Q: What is the target?

A: NirD, the small subunit of a bacterial nitrite reductase. The binder is a nanobody, numbered sequentially along its chain. Structures and binding outcomes here are all computed predictions, with no experiment behind them.

Q: The target sequence is: MPKQWEKIANVDELIQGKGKAFTIKGKNIAVFWLEEAYYGIENACYHQGAPIDDGDVKDCIVTCPAHSWKFDLKTGECTRDDSIVMKTYPVKVEAGDVKILI

The starting nanobody is: QVQLVESGGGLVQPGGRLRLSCAASGFTFTIQVMQWYRQSPGTERELVAAIFSKNGETDYGDSVKGRFTISRDNAKTTVYLEMNSLKPEDTATYYCSAFAGREFYWGRGTQVTVSS

Computed backbone of the complex, before any changes:
């Protein structure tokens, strides 16, 4: 099946500068609202599946709370080694609906 | 066959020093990160230090910053943990870990005891 835009939430469920976890199609995804943009990344850090949605964010870089590895929310790449990559998902907001391409 | 072998643990007085070593062998993938974790009985395993092979950058747990130093040899098969200003709270089993082939590998651990 081709990927489709799926509504996962109302925009009121997001907090500026913070992540929130959503489960859709059997996947747990962290969604971040940063300034005027939205980012989706798989919500399980390599280290024991630590939840990335709890991570601190600075300059679109999220820090894994369990192991302090840092990932670029735009690309999913670890800042220390770009061959270590978490899956990302496009996110948009339309008419108050948070949608993810999945 | 993959092995991580820790050594250098022991009994030391508060304020003392120890150097742990971890020798890696048998890996078929490039080791991307080598790490030290520790665990006391009844607690969860916690990160102590990490070193990334690509650029040698390091990260430390908050409780050990400024006191512990992670390093590696030139062949990048042995990682060290220099432990200074040791406290009773540092008493734990210390585990070497490697990230390679998108998997974590663990050593059997070495005991560090800080006591009078």
């Amino acid at each position: 099946m081709p990927k489709q835009w799926e509504k996962i939430a109302n925009v009121d469920e997001l907090i500026q500068g913070k992540g929130k976890a959503f489960t859709i199609k059997g996947k747990n995804i962290a969604v971040f609202w940063l300034e005027e943009a939205y980012y989706g990344i798989e919500n399980a850090c390599y280290h024991q599946g630590a939840p990335i949605d709890d991570g601190d964010v600075k300059d679109c870089i999220v820090t894994c709370p369990a192991h302090s590895w840092k990932f670029d929310l735009k690309t999913g790449e670890c800042t220390r080694d770009d061959s270590i990559v978490m899956k990302t998902y496009p996110v948009k907001v339309e008419a108050g609906d948070v949608k993810i391409l999945i | 066959q993959v092995q991580l072998v820790e050594s250098g643990g022991g009994l030391v007085q508060p304020g003392g020093r120890l150097r742990l070593s971890c020798a890696a062998s048998g890996f078929t993938f490039t080791i991307q990160v080598m790490q030290w974790y520790r665990q006391s009985p009844g607690t969860e395993r916690e990160l102590v230090a990490a070193i990334f092979s690509k650029n040698g950058e390091t990260d430390y747990g908050d409780s050990v910053k400024g006191r512990f130093t992670i390093s590696r040899d030139n062949a990048k098969t042995t990682v060290y943990l220099e432990m200074n200003s040791l406290k009773p709270e540092d008493t734990a089993t210390y585990y070497c870990s490697a990230f390679a082939g998108r998997e974590f590998y663990w050593g059997r651990g070495t005991q560090v005891t800080v006591s009078s």

Which site is in question?

A: Mostly target loops: Tyr46 to Gln48, His67, and Cys78 to Ile84, along with strand residues Ser68 and Trp69. The starting nanobody has no reliable modelled pose. Each trial mutates the running best, initially this starting design, and is compared with it.

Q: Is Phe104→Tyr in CDR3 bad news for predicted binding?

A: Yes, it suffers. The mutation adds a hydroxyl to the ring, but neither version docks convincingly, so no contact explains the drop.

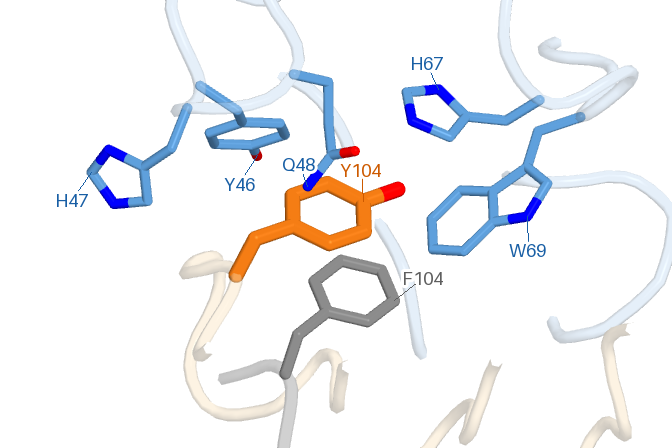
Phe104→Tyr near target Tyr46, His47, Gln48, His67 and Trp69, with the old side chain gray, the new one orange and target residues blue. Dashes in these pictures mark polar contacts in a single prediction; the text follows the consensus of the predictions, so the two can differ.

Q: Is Gln32→Glu in CDR1 expected to enhance or reduce affinity?

A: Expected to reduce it. A neutral amide becomes an acid of similar size, and the pose stays uncertain.

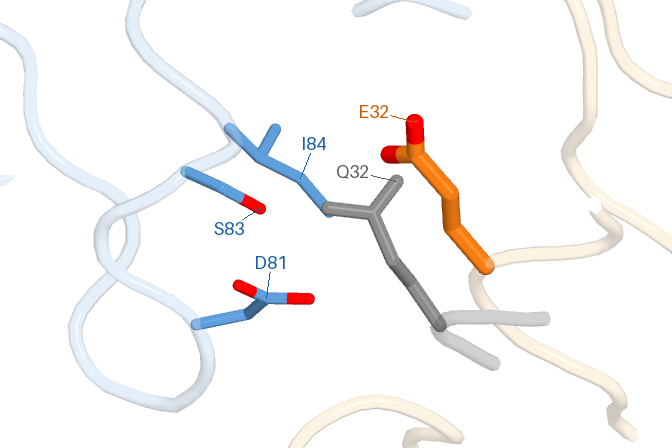
Gln32→Glu with target Asp81, Ser83 and Ile84.

Q: Should Phe52→Leu in CDR2 keep, gain or lose binding?

A: It is predicted to lose binding. A smaller aliphatic group replaces the ring, again without a trustworthy pose to interpret.

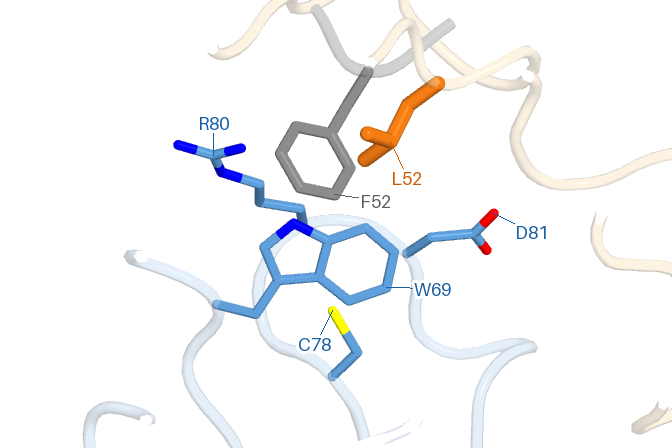
Phe52→Leu with target Trp69, Cys78, Arg80 and Asp81.

Q: Is Val33→Phe in CDR1 bad news?

A: Yes, predicted binding falls. The extra hydrophobic bulk fails to settle the nanobody on the target.

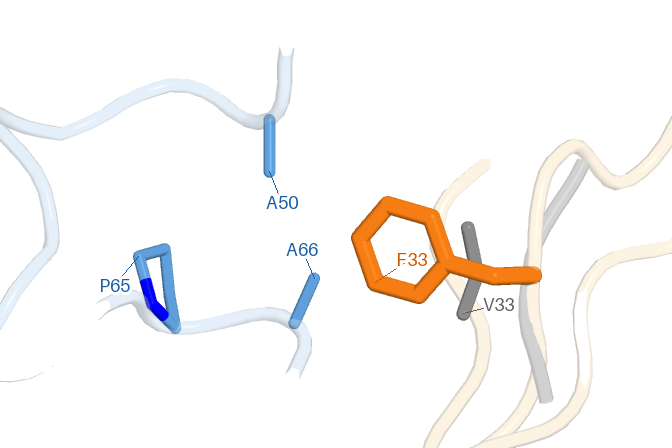
Val33→Phe with target Ala50, Pro65 and Ala66, the old binder overlaid on the new pose.

Q: Is Lys54→Phe in CDR2 affinity-enhancing or affinity-reducing?

A: Expected to be reducing. It trades a positive charge for a ring, and the docking remains unresolved. The starting design is still the running best.

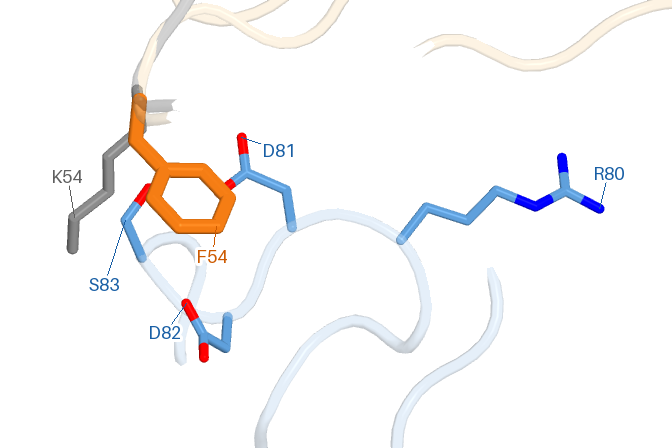
Lys54→Phe with target Arg80, Asp81, Asp82 and Ser83, the old binder overlaid on the new pose.

Q: Does Phe104→Glu in CDR3 keep, gain or lose binding?

A: It is predicted to gain, and is carried forward. A credible pose emerges, with Glu104 hydrogen-bonding to target His47. A carboxylate seems to suit this polar partner better than either Phe or Tyr does.

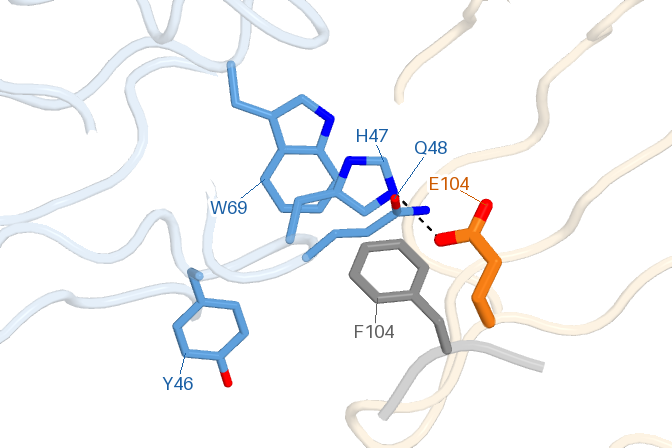
Phe104→Glu with target Tyr46, His47, Gln48 and Trp69.

Q: Does Glu57→Asp in CDR2 spell trouble?

A: No, predicted binding rises, and Asp57 stays. Glu57 lies against target Arg80 and forms a salt bridge with it. The shorter Asp retains only the packing in this model, so the contacts don't explain the gain.

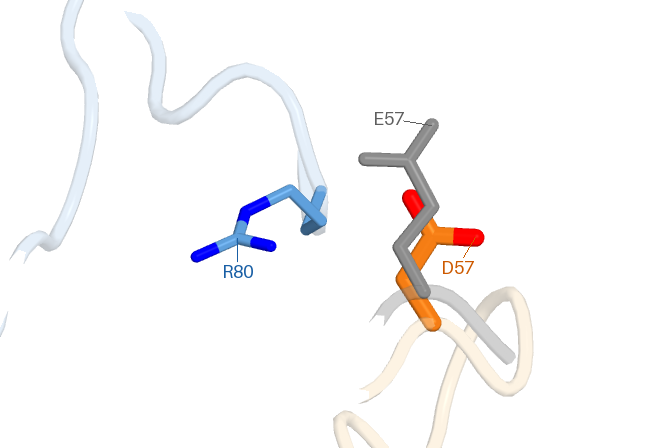
Glu57→Asp with target Arg80.

Q: Would Gln35→Ile + Phe52→Trp + Arg102→Lys, one in each CDR, enhance or reduce affinity?

A: A large reduction is expected, and the pose becomes unreliable. In the running best, Gln35 hydrogen-bonds to target His47, Phe52 rests on target Trp69 and Arg80, and Arg102 on target Tyr46. Ile cannot make that hydrogen bond, but this trial singles out no culprit.

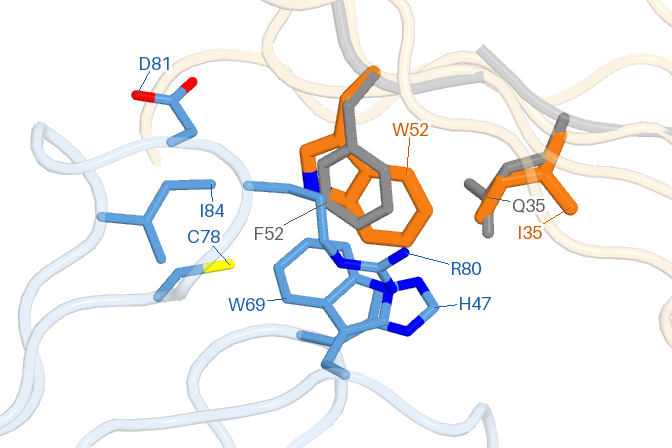
Phe52→Trp and Gln35→Ile with target His47, Trp69, Arg80 and Asp81, the variant overlaid on the earlier pose.

Q: With Arg102→Lys alone, is binding kept, gained or lost?

A: Predicted binding is about the same, so Arg102 remains. Lys, also long and positive, packs against target Tyr46 as Arg does, although the bond from binder Gln35 to target His47 disappears. This swap alone doesn't account for the previous collapse.

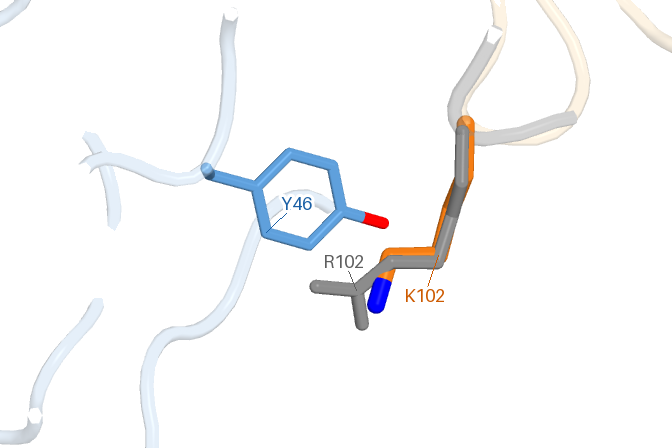
Arg102→Lys with target Tyr46.

Q: Is Phe29→Ser + Gln32→Ser + Phe52→Trp, in CDR1 and CDR2, bad news?

A: No, predicted binding improves, and all three join the running best. Position 29 makes no lasting contact either way. Gln32 bonds to target Ser83 and leans on Ile84, whereas Ser32 hydrogen-bonds to target Asp81. Trp52 keeps target Trp69 and Arg80, and its larger ring also reaches Cys78 and Asp81.

Elsewhere, binder Arg102 gains a hydrogen bond to target Tyr46, while binder Val33, Gln35 and Asn55 lose contacts with target Trp69, His47 and Arg80, respectively. The broader ring plausibly helps, but the credit cannot be divided.

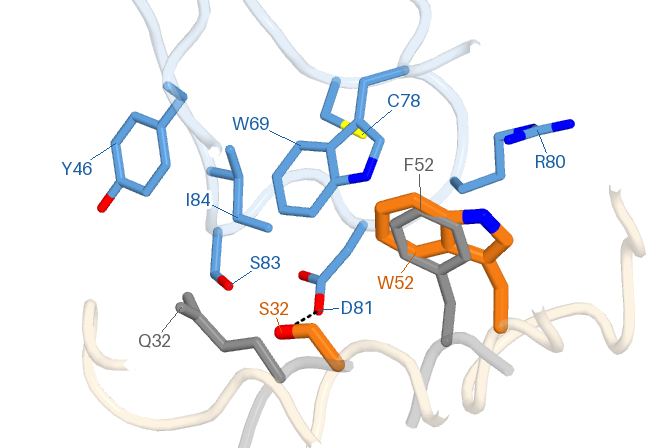
Phe52→Trp and Gln32→Ser with target Trp69, Cys78, Arg80, Asp81, Ser83 and Ile84.

Q: Is Trp52→Phe + Asp57→Glu + Glu104→Phe enhancing or reducing?

A: Expected to be strongly reducing, with no dependable pose left. These reversions give up Trp52's broad packing, Asp57's packing and now salt bridge with target Arg80, and Glu104's hydrogen bonds to target His47 and Gln48. Ser29 and Ser32 appear unable to hold the interface without them.

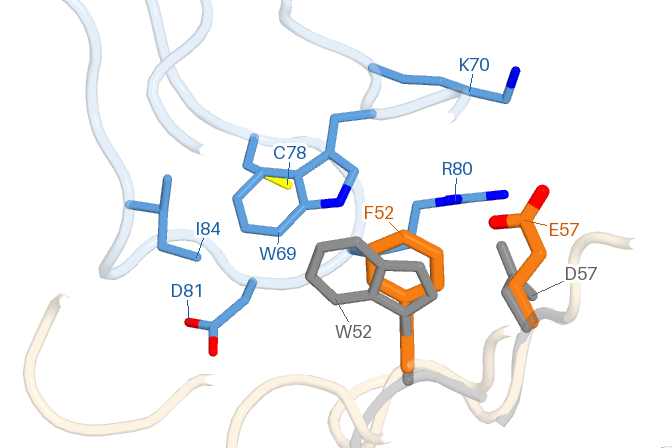
Trp52→Phe and Asp57→Glu with target Trp69, Cys78, Arg80 and Asp81, the variant overlaid on the earlier pose.

Q: Would Glu104→Trp keep, gain or lose binding?

A: It is predicted to lose a great deal. Glu's bonds to target His47 and Gln48 give way to packing on His47 and Trp69 and a bond to the His47 backbone. Binder Phe99 also shifts from target His47 to Ile84. Aromatic bulk seems a poor substitute for the carboxylate.

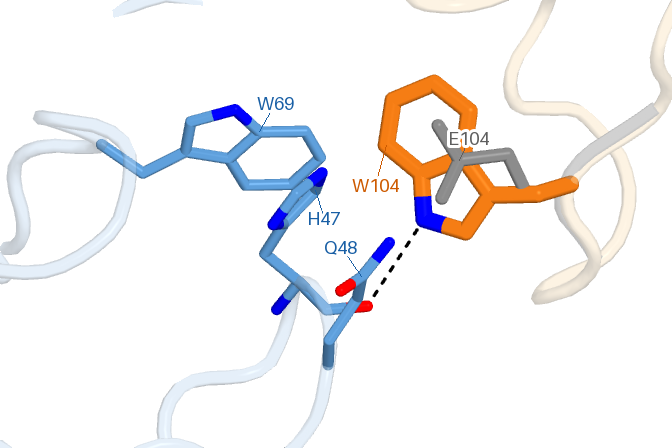
Glu104→Trp with target His47, Gln48 and Trp69.

Q: Is Asp57→Gly bad news?

A: Yes, predicted binding suffers badly. Gly only grazes target Arg80, losing the salt bridge and packing. Binder Asn55 and Thr58 pick up backbone-mediated bonds to Arg80, but binder Ser32 and Arg102 lose their hydrogen bonds. A short acid may steady the wider interface.

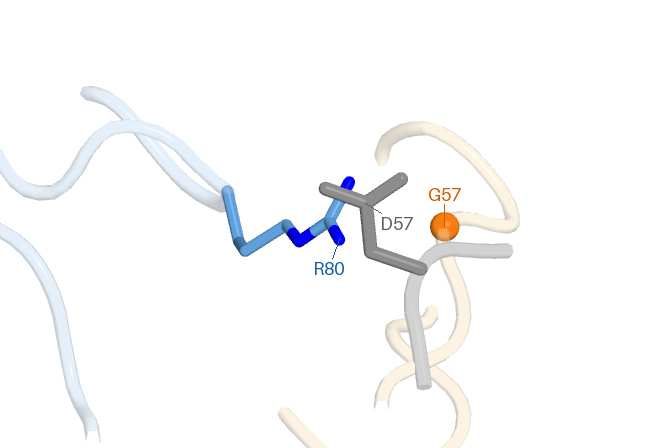
Asp57→Gly with target Arg80.

Q: Does Arg102→Phe in CDR3 enhance or reduce affinity?

A: Expected to reduce it. Arg both packs against and hydrogen-bonds to target Tyr46, while Phe scarcely reaches it. Given the earlier tolerance of Lys, a long, positive side chain seems preferred.

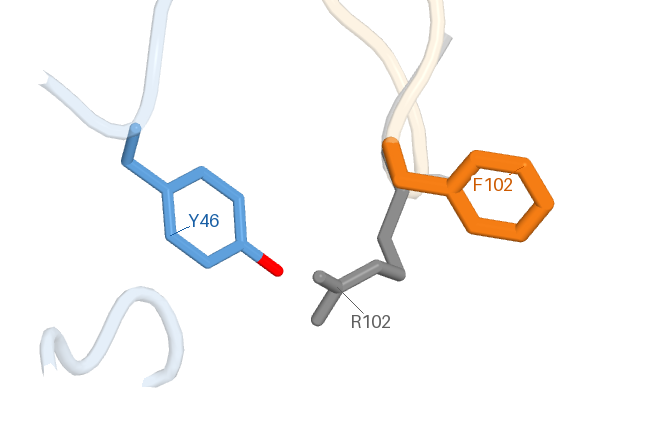
Arg102→Phe with target Tyr46.

Q: Is Asp59→Tyr + Phe99→Leu + Arg102→Lys, in CDR2 and CDR3, likely to keep, gain or lose binding?

A: Likely to lose heavily, and the model no longer places the nanobody with confidence. The changes remove Asp59's salt bridge to target Arg80, Phe99's ring against target Tyr46, His47 and Trp69, and Arg102's hold on Tyr46. Lys was tolerated in an earlier design, casting suspicion on the other two without proving it.

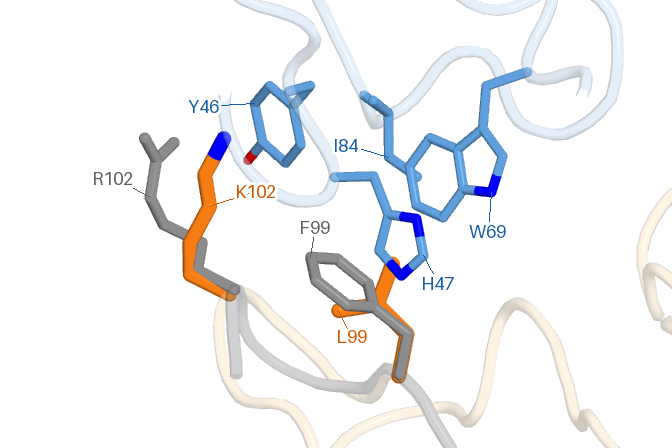
Phe99→Leu and Arg102→Lys with target Tyr46, His47, Trp69 and Ile84, the variant overlaid on the earlier pose.

Q: Does Thr58→Gln + Phe99→Met + Arg102→Met, in the same loops, spell trouble?

A: Yes, predicted binding drops sharply. Gln58 loses Thr's faint touch on target Arg80. Met99 keeps target Tyr46 but not His47 or Trp69, and Met102 merely brushes Tyr46. The thinner CDR3 contact is a plausible cause, though no mutation is isolated.

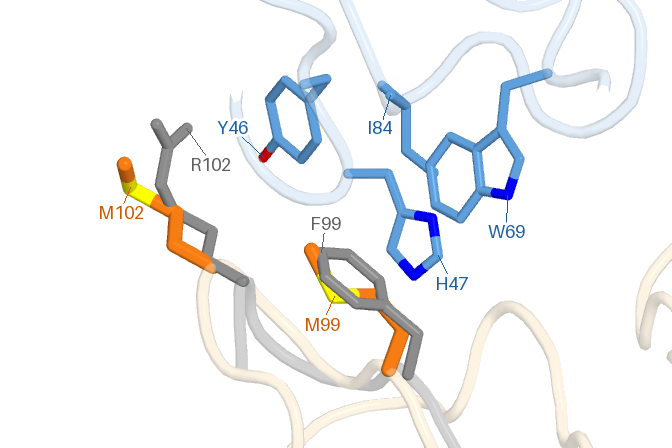
Phe99→Met and Arg102→Met with target Tyr46, His47, Trp69 and Ile84.

Q: Is Asp59→Gly in CDR2 enhancing or reducing?

A: Expected to be strongly reducing. The salt bridge to target Arg80 vanishes, and binder Asp57 stops packing there too, suggesting that the two acids hold this arginine together.

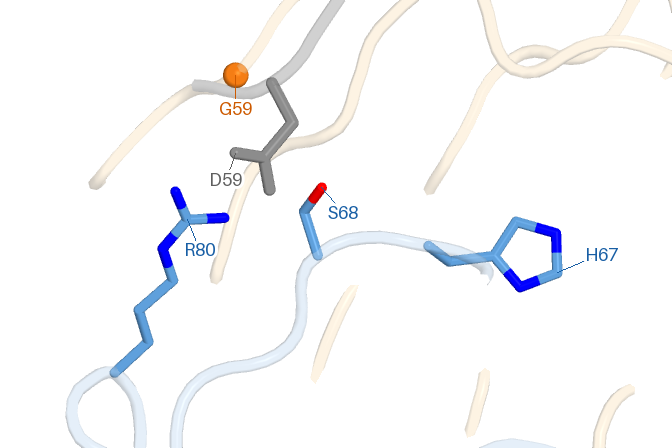
Asp59→Gly with target His67, Ser68 and Arg80.

Q: Should Asp59→Thr keep, gain or lose binding?

A: It is predicted to lose, though less than with Gly. Thr only skims target Ser68 and Arg80, and binder Trp52 adds packing on target Ile84. A small polar side chain apparently cannot replace the salt bridge.

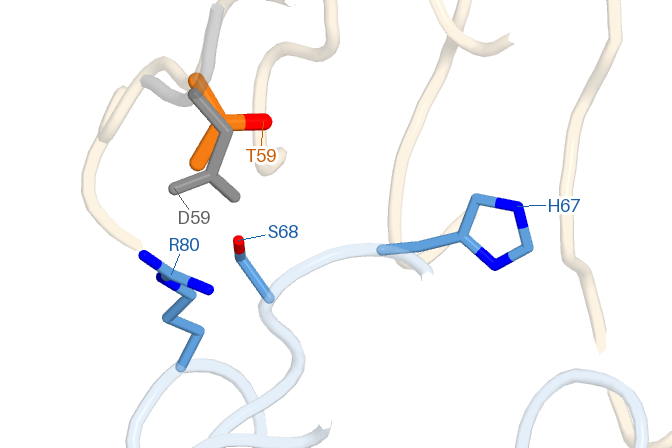
Asp59→Thr with target His67, Ser68 and Arg80.

Q: Is Ser32→Asp + Thr58→Ala + Asp59→Glu bad news?

A: Yes, predicted binding falls steeply. Asp32 packs on target Ile84 but puts a negative charge beside target Asp81, where Ser made a hydrogen bond. Ala58, like Thr, hardly meets target Arg80, while Glu59 keeps the salt bridge and adds packing. Binder Arg102 loses its bond to target Tyr46. Repulsion is the likeliest explanation, though it is not tested alone.

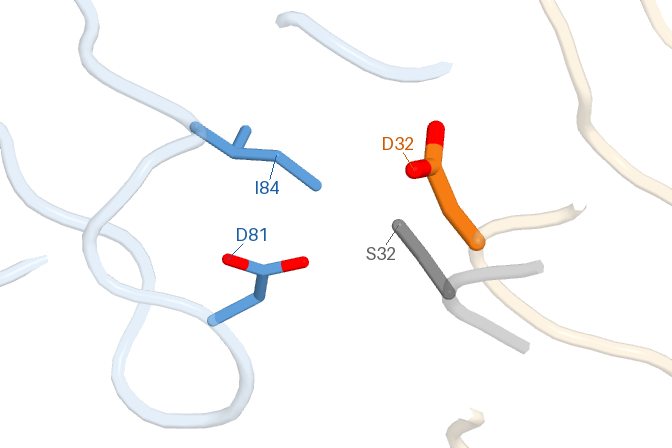
Ser32→Asp with target Asp81 and Ile84.

Q: Which design is best overall?

A: The one carrying Phe29→Ser + Gln32→Ser + Phe52→Trp + Glu57→Asp + Phe104→Glu. It is predicted to bind far better than the start, with moderate confidence in its interface.

Its sequence is: QVQLVESGGGLVQPGGRLRLSCAASGFTSTISVMQWYRQSPGTERELVAAIWSKNGDTDYGDSVKGRFTISRDNAKTTVYLEMNSLKPEDTATYYCSAFAGREEYWGRGTQVTVSS

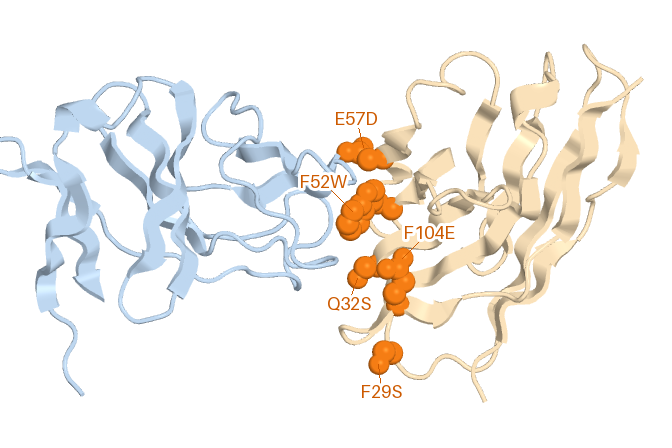
The final complex, with the target pale blue, the binder pale orange and side chains that differ from the start as orange spheres.

Q: What does this target want from a binder?

A: The predictions favor aromatic packing surrounded by well-matched polar groups. Binder Trp52 covers target Trp69, Cys78, Arg80 and Asp81, and binder Phe99 meets target Tyr46, His47 and Trp69, although both rings are judged mainly from combined mutations. Framework Tyr37 and Leu47 rest on target His67.

Target Arg80 favors acids, with Asp at binder positions 57 and 59. Target Asp81 suits a neutral hydrogen-bonding partner such as binder Ser32, and both it and Asp82 form salt bridges with binder Lys54. Target His47 and Gln48 favor Glu at binder 104, and target Tyr46 a long, positive side chain at 102.

The predictions argue against aromatics at 104, Phe at 102, removing either acid beside target Arg80 and, more tentatively, an acid at 32 or non-aromatic replacements at 52 and 99.